# Editing a nanobody against bacterial 3-demethylubiquinone-9 3-methyltransferase

Target sequence: MVRHRSAGGRRVLTPPEYTDAVSLEIRCDTQKELDHYWNRLLAGGGREVQCGWLIDRYGVRWQVTPHMLYDLARGDDPEAARRAFTAMMSMVKLDVATLEAAARGD

Starting nanobody, numbered sequentially along the chain: QVQLQESGGGLVQAGGSLRLSCAASGNTDGILGMGWYRQAPGKEREFVAGIWFRFILYADSVKGRFTISRDNAKNTVYLQMNSLKPEDTAVYYCAAQKAGQPPDYWGQGTQVTVSS

A model of the two together, with the target as the first chain:
């Protein structure tokens, strides 16, 4: 059984186009966990989208996100959070080290 | 090409409220982040509030007083500004961001003036 930190995952069908559609979310504690779900969900004919989004071989939309983004959003350094969110917008699969570097201002 | 049109600015007394709107038009496909910045005379433009997909962020100076929201069907973002202070006086700019970039598109700005 694969463990993940999903805070009550929700299906949204049209991310990242900002619609009322439903898709599923997996929140990961580590890059290793994130890579695991990313690769497993793409297997057999999935496709990458953007900002941690992918569509699996059955057409189900998923976002695979590191929990540190939510920690930043709830934290006390809004400039660090803003830099990380900006960096997220340039990624396909999310990379924790890159997001952390962006948050630090690197 | 994206055009951003702000509205809702004006003169208000301290403690009052204003609601800013920013409507995006043109090629709006791929806009994933929208938000508000402000610039007071003689100061650098500073971040106020933003929405990046499911993440919402506020500058510390406005947290608890300002609320950002978005109507995706209208490609419009709103800034509800409550408990306004004279230090909130600035030109407020809407900004939009497509994937991977600093805000790529800016409105012309709307003046907010808070008198004591």
């Amino acid at each position: 059984m694969v463990r993940h930190r999903s805070a009550g995952g929700r299906r949204v069908l049209t991310p990242p186009e900002y619609t009322d559609a439903v898709s599923l979310e997996i929140r990961c504690d580590t890059q290793k966990e994130l890579d695991h779900y990313w690769n497993r969900l793409l297997a057999g004919g999935g496709r990458e989208v953007q900002c941690g989004w992918l569509i699996d071989r059955y057409g189900v939309r998923w976002q695979v996100t590191p929990h540190m983004l939510y920690d930043l959003a709830r934290g006390d350094d809004p400039e660090a959070a803003r830099r990380a969110f900006t960096a997220m917008m340039s990624m396909v699969k999310l990379d924790v080290a890159t997001l952390e570097a962006a948050a630090r201002g690197d | 090409q994206v055009q951003l049109q702000e509205s809702g600015g004006g003169l208000v007394q301290a403690g009052g409220s204003l609601r800013l709107s920013c409507a995006a038009s043109g090629n709006t496909d791929g806009i994933l982040g929208m938000g508000w910045y402000r610039q007071a005379p003689g100061k650098e433009r500073e971040f106020v509030a933003g929405i990046w997909f499911r993440f919402i962020l506020y500058a510390d100076s406005v947290k608890g007083r300002f609320t950002i929201s978005r109507d995706n069907a209208k490609n419009t973002v709103y800034l509800q500004m409550n408990s306004l202070k004279p230090e909130d006086t600035a030109v407020y700019y809407c900004a939009a961001q497509k994937a991977g970039q600093p805000p790529d598109y800016w409105g012309q700005g709307t003046q907010v003036t808070v008198s004591s």

Every structure and outcome here is a model's prediction, not an experimental result.

## L57N

Rank L57N against the starting design, the first incumbent: which is predicted to bind more strongly?

Prediction: The incumbent, which stays. Leu57 in CDR2 rests against the target's Pro78, Ala81, Arg82 and Phe85. The variant cannot be placed reliably, perhaps because a polar amide suits this largely nonpolar helical surface poorly.

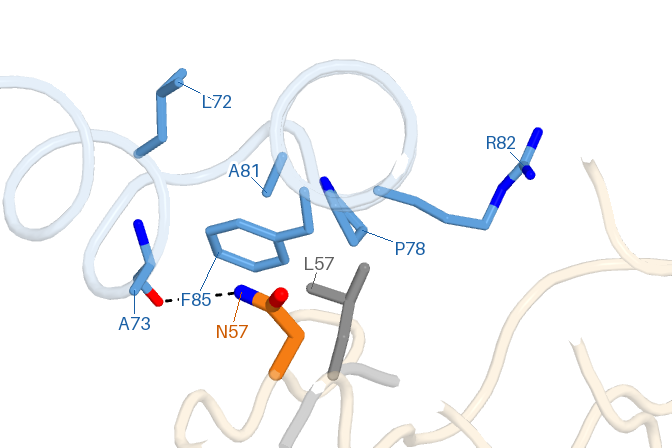
L57N is shown with the old side chain gray, the new one orange, and target residues including Pro78, Ala81 and Phe85 blue. Here and below, any dashes link polar atoms that lie close in one sampled model; the description keeps to bonds found in a majority of the models.

## L32V and P102L

Does predicted binding rise after L32V and P102L?

Prediction: No, it stays flat, and neither edit is kept. Leu32 in CDR1 touches the target's Gln50 and Met89, while the shorter valine reaches only Met89. CDR3 position 102 has no lasting contact either way. The leucine's contact with Gln50 therefore seems dispensable.

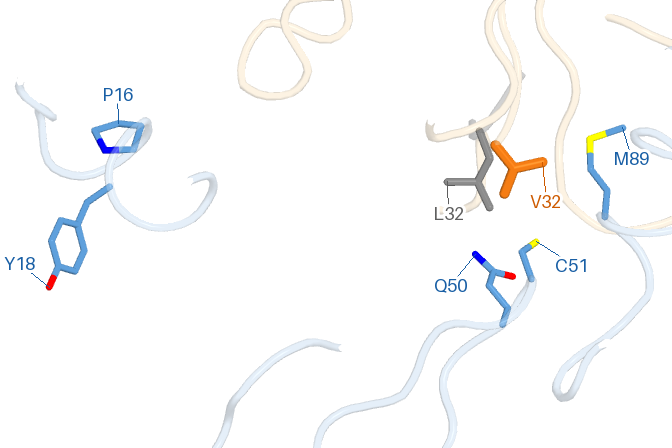
L32V appears beside target Gln50 and Met89.

## L32D and A99E

Do L32D and A99E render the nanobody less effective at binding in the model?

Prediction: Yes, less effective, so both are dropped. Leu32 and CDR3's Ala99 both lie against target Gln50, and the variant has no dependable placement. Burying carboxylates where nonpolar groups sat may be costly, though either edit could be responsible.

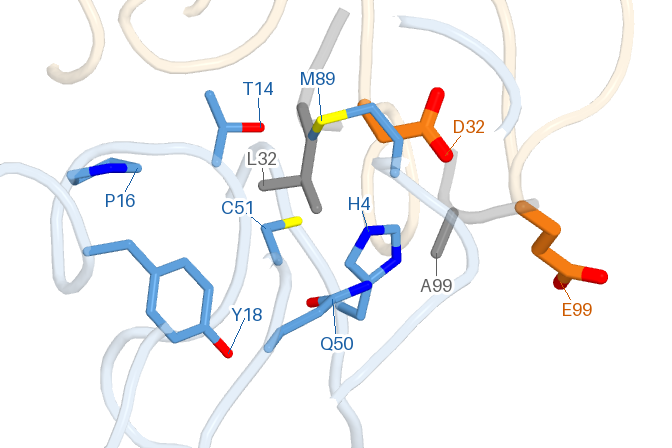
L32D and A99E appear with target Gln50, Cys51 and Met89.

## F53Y

Which label fits F53Y: beneficial, detrimental or neutral?

Prediction: Detrimental, and the incumbent stands. Phe53 in CDR2 leans on the target's Trp53 and Gln63. Tyrosine adds only a hydroxyl, yet the modelled complex becomes uncertain. The site may have little tolerance for extra length or polarity.

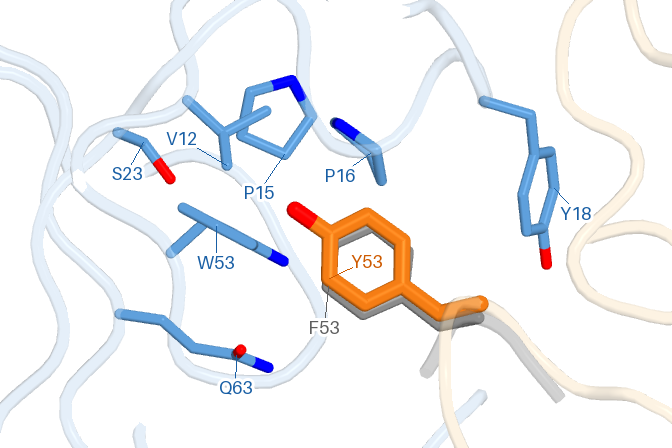
F53Y is overlaid on the earlier pose, near target Trp53 and Gln63.

## A59V and G100I

Is binding expected to get worse or better with A59V and G100I?

Prediction: Worse, most likely, and neither is retained. Ala59 in CDR2 has no regular target partner, whereas Gly100 in CDR3 forms a backbone-to-backbone hydrogen bond with target Met89. Branched isoleucine could hinder the loop shape that this bond needs, but the variant's placement is unresolved and Val59 may also matter.

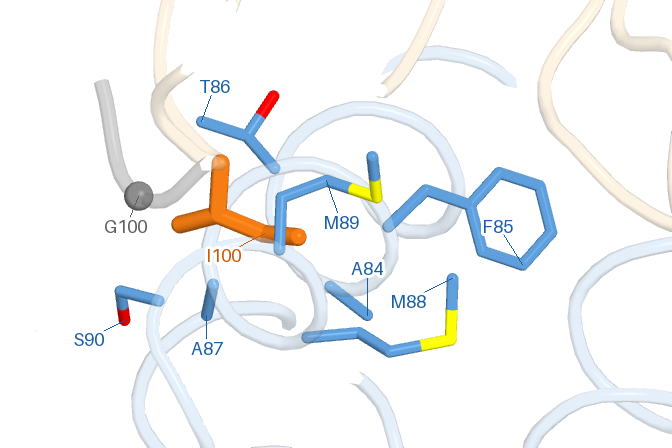
G100I is overlaid on the earlier pose, near target Met89 and Ser90.

## F53L and A99M

Rank F53L with A99M against the incumbent: which has the stronger predicted binding?

Prediction: Neither; they look equivalent, so the incumbent remains. Binder position 53 trades the target's Trp53 and Gln63 for Cys51 and Met88, sulfur-containing partners suited to leucine. Met99 touches target Gln50 as alanine does, and the binder's Arg54 gains a hydrogen bond to target Thr65. The edits could be individually neutral or could cancel.

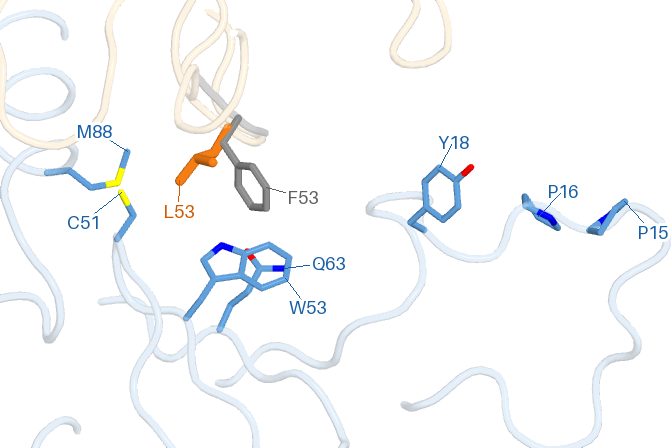
F53L appears among target Cys51, Trp53, Gln63 and Met88.

## Y58M and G100D

Does computed binding rise after Y58M and G100D?

Prediction: No, it stays about level, and both are set aside. Tyr58 in CDR2 only grazes target Pro78, and methionine makes no steady contact. Asp100 gives up the backbone bond to target Met89.

The nanobody shifts, bringing its Phe53 against Met89. Its Phe47 and Ala99 leave target Arg82 and Gln50 respectively, and its Arg54 loses a salt bridge to target Glu25. The contacts do not explain why these losses cost so little.

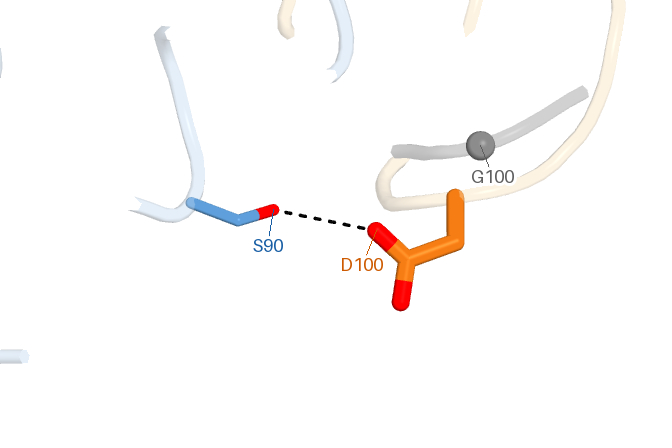
G100D appears near target Ser90, with the old binder laid onto the new pose.

## F53L

Does F53L alone make the nanobody a less effective binder in the model?

Prediction: No, more effective, and this variant becomes the incumbent. Leu53 leaves the target's Trp53 and Gln63 to settle against Cys51 and Met89. A smaller aliphatic side chain plausibly fits here better than either aromatic ring. With F53L isolated, it appears that A99M offsets its benefit when the two are paired.

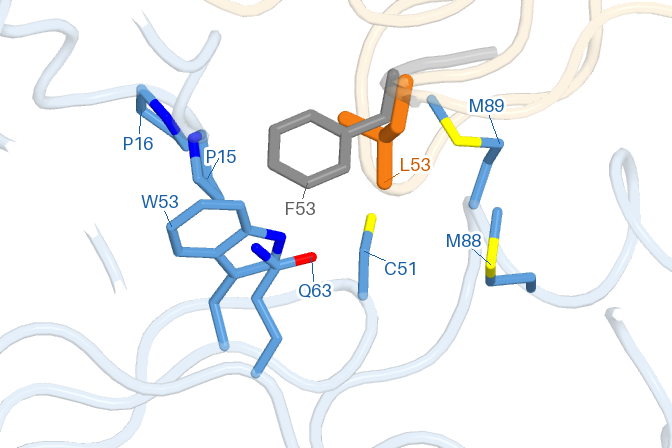
F53L appears among target Cys51, Trp53, Gln63 and Met89.

## W52Q and G100L

Is the pair W52Q and G100L beneficial, detrimental or neutral?

Prediction: Strongly detrimental, so the F53L design stays. Trp52 in CDR2 spans the target's Arg82, Phe85 and Met89, a broad surface that glutamine is unlikely to cover. Leu100 may also disturb the backbone bond to Met89. No trustworthy pose emerges, and the two effects cannot be separated.

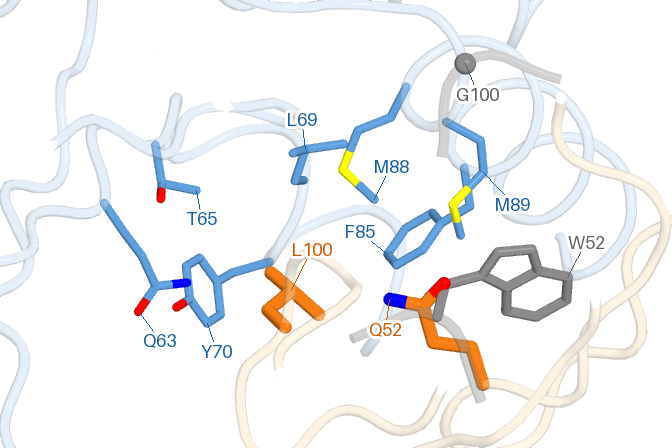
W52Q and G100L appear with target Phe85, Met88 and Met89.

## L32G and Q101S

Can you tell whether predicted binding gets worse or better with L32G and Q101S?

Prediction: Much better, most likely, and both join F53L in the incumbent. Gly32 loses leucine's contact with target Gln50 and only brushes Met89. CDR3 position 101 skims target Met89 and Ser90 before and after. These contacts do not account for the gain. Glycine might relieve crowding or let the loops settle differently, but the serine could contribute too.

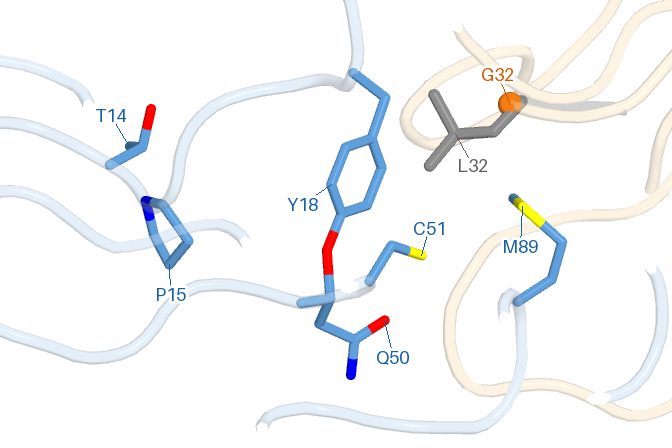
L32G appears beside target Gln50, Cys51 and Met89.

## I31F and R54Y

Rank I31F with R54Y against the incumbent: which is expected to bind more strongly?

Prediction: The incumbent, by a wide margin, so it stays. Its CDR2 Arg54 forms a salt bridge with target Glu25 and hydrogen bonds with Gln63, Thr65 and Tyr70. Tyrosine lies against target Trp53 and Gln63 but keeps only the Thr65 bond. The pose shifts, and binder Asp60 leaves target Pro78.

CDR1 position 31 has no stable contact in either form. Losing the charge and polar network is thus the likelier cause, though it is not isolated.

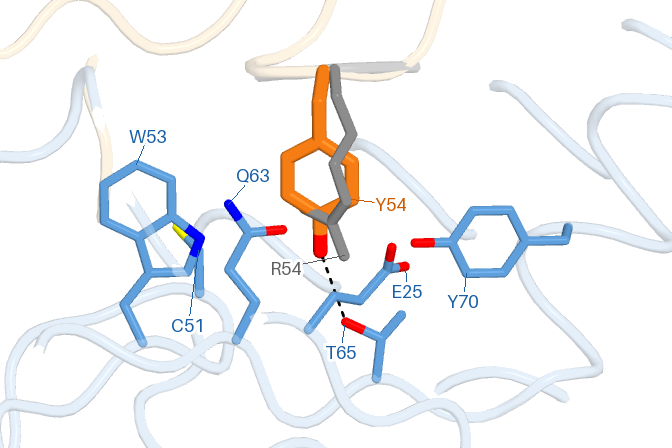
R54Y appears among target Glu25, Gln63, Thr65 and Tyr70.

## D29F and W52F

Does modelled binding rise after D29F and W52F?

Prediction: No, it falls sharply, and both are discarded. Phe52 retains target Phe85 but misses Arg82 and Met89. The binder's Gln97 loses a hydrogen bond to the backbone of target Thr86, and its Pro103 also leaves that residue, although Leu53 gains target Met88.

In CDR1, Phe29 removes a negative charge near target Glu17 and makes no consistent contact. That should ease repulsion, so suspicion falls mainly on the smaller ring at 52.

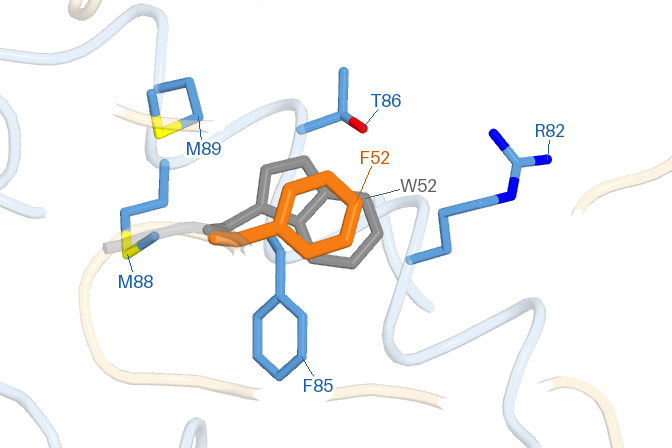
W52F appears beside target Arg82, Phe85 and Met89.

## R54K and D104Y

Are R54K and D104Y predicted to render the binder less effective?

Prediction: No, more effective, and both enter the incumbent. Lys54 preserves the salt bridge to target Glu25 and the hydrogen bonds to Gln63 and Thr65, and now rests against Tyr70 instead of bonding to it.

In CDR3, Asp104 has no settled target contact, whereas Tyr104 both presses against and hydrogen-bonds to target Thr86, while binder Pro103 loses its contact there. A preserved charge pair plus a new foothold could explain the gain, but neither edit earns sole credit.

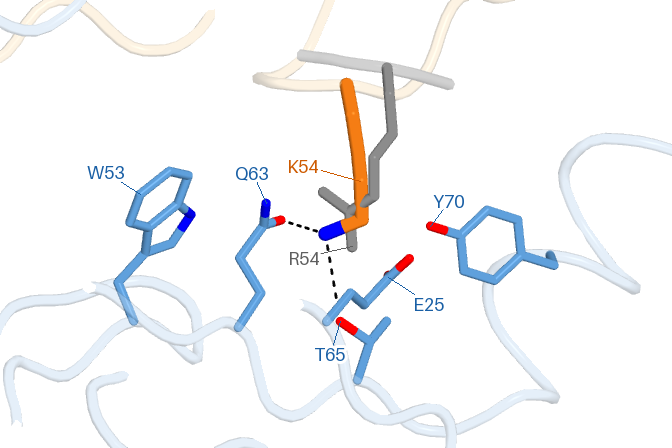
R54K appears among target Glu25, Gln63, Thr65 and Tyr70.

## D29G

Which label suits D29G: beneficial, detrimental or neutral?

Prediction: Neutral, so Asp29 stays. In this incumbent the aspartate has no persistent target contact, and glycine adds none, so there seems to be little to gain or lose.

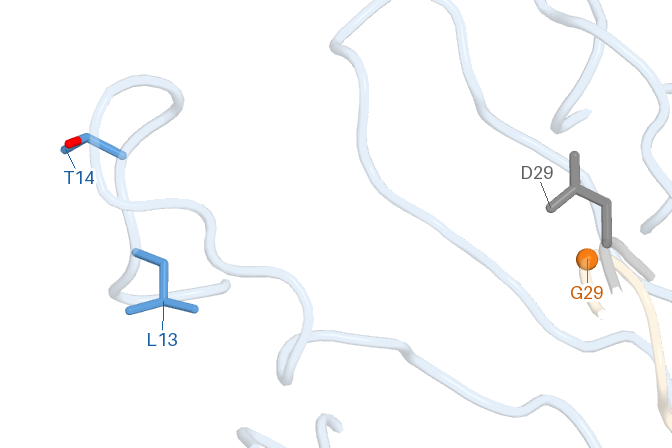
D29G appears near target Leu13 and Thr14.

## F55V and Q97E

Would you expect binding to get worse or better with F55V and Q97E?

Prediction: Far worse, most likely, and neither is kept. Phe55 in CDR2 nestles among the target's Leu69, Tyr70, Phe85 and Met88, a hydrophobic pocket that valine probably underfills. Gln97 in CDR3 touches target Thr86 and Met89 and bonds to the Thr86 backbone; glutamate would remove its side-chain donor and add a charge. The variant has no reliable pose, and either edit could do the damage.

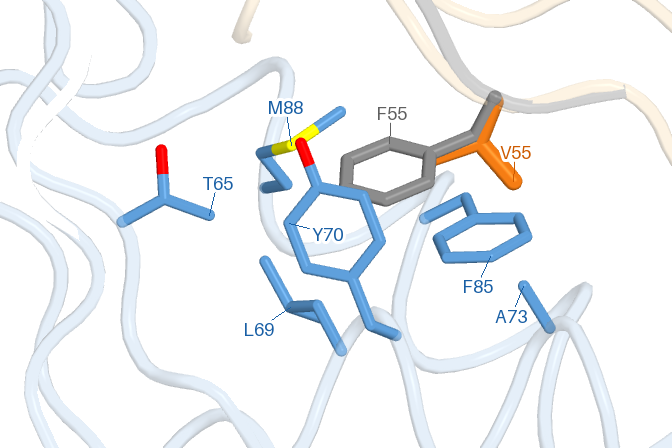
F55V is overlaid on the earlier pose, among target Leu69, Tyr70, Phe85 and Met88.

## T28I and F55I

Rank T28I with F55I against the incumbent: which binds more strongly in the model?

Prediction: The incumbent, by far, and it is retained. Thr28 in CDR1 has no regular contact, which points toward the loss of Phe55 from its pocket, although the variant cannot be positioned with confidence. Isoleucine and valine are both hydrophobic, so the ring's size and flat shape probably matter. Neither replacement is tested alone.

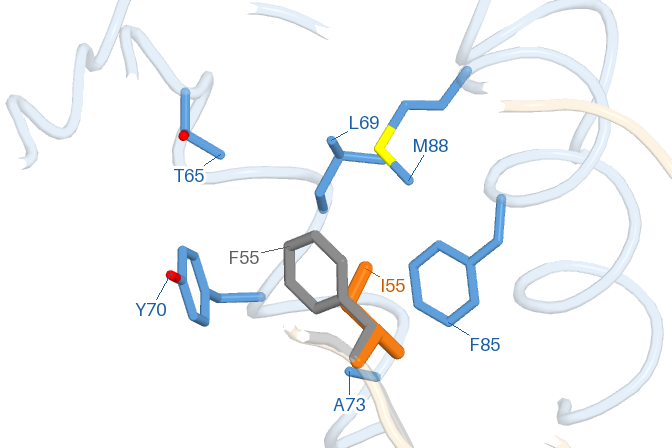
F55I is overlaid on the earlier pose, among target Leu69, Tyr70, Phe85 and Met88.

## L32G, F53L, R54K, Q101S and D104Y together

The best design carries these five edits. It is predicted to bind far better than the start, with a confidently modelled interface.

Final sequence: QVQLQESGGGLVQAGGSLRLSCAASGNTDGIGGMGWYRQAPGKEREFVAGIWLKFILYADSVKGRFTISRDNAKNTVYLQMNSLKPEDTAVYYCAAQKAGSPPYYWGQGTQVTVSS

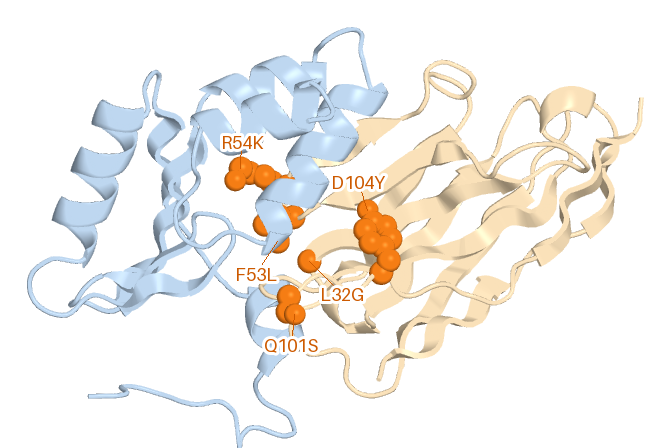
The final complex shows the target in pale blue, the binder in pale orange and the changed side chains as orange spheres.

The predictions favor an interface carried by CDR2: broad tryptophan at 52, compact leucine at 53, a positive hydrogen-bond donor at 54 facing target Glu25, phenylalanine at 55 in the hydrophobic pocket, and leucine at 57 along the target helix. CDR3 supports it with hydrogen bonds from Gln97 and Tyr104 to target Thr86, and from Gly100 to target Gln50 and Met89. Gly32 with Ser101, and Lys54 with Tyr104, are favored as pairs.

They disfavor asparagine at binder position 57 and tyrosine at 53. Less certainly, since the evidence comes from paired edits, they argue against shrinking 52 or 55, removing the charge at 54, placing acids at 32, 97 or 99, and putting bulky hydrophobic side chains at 100.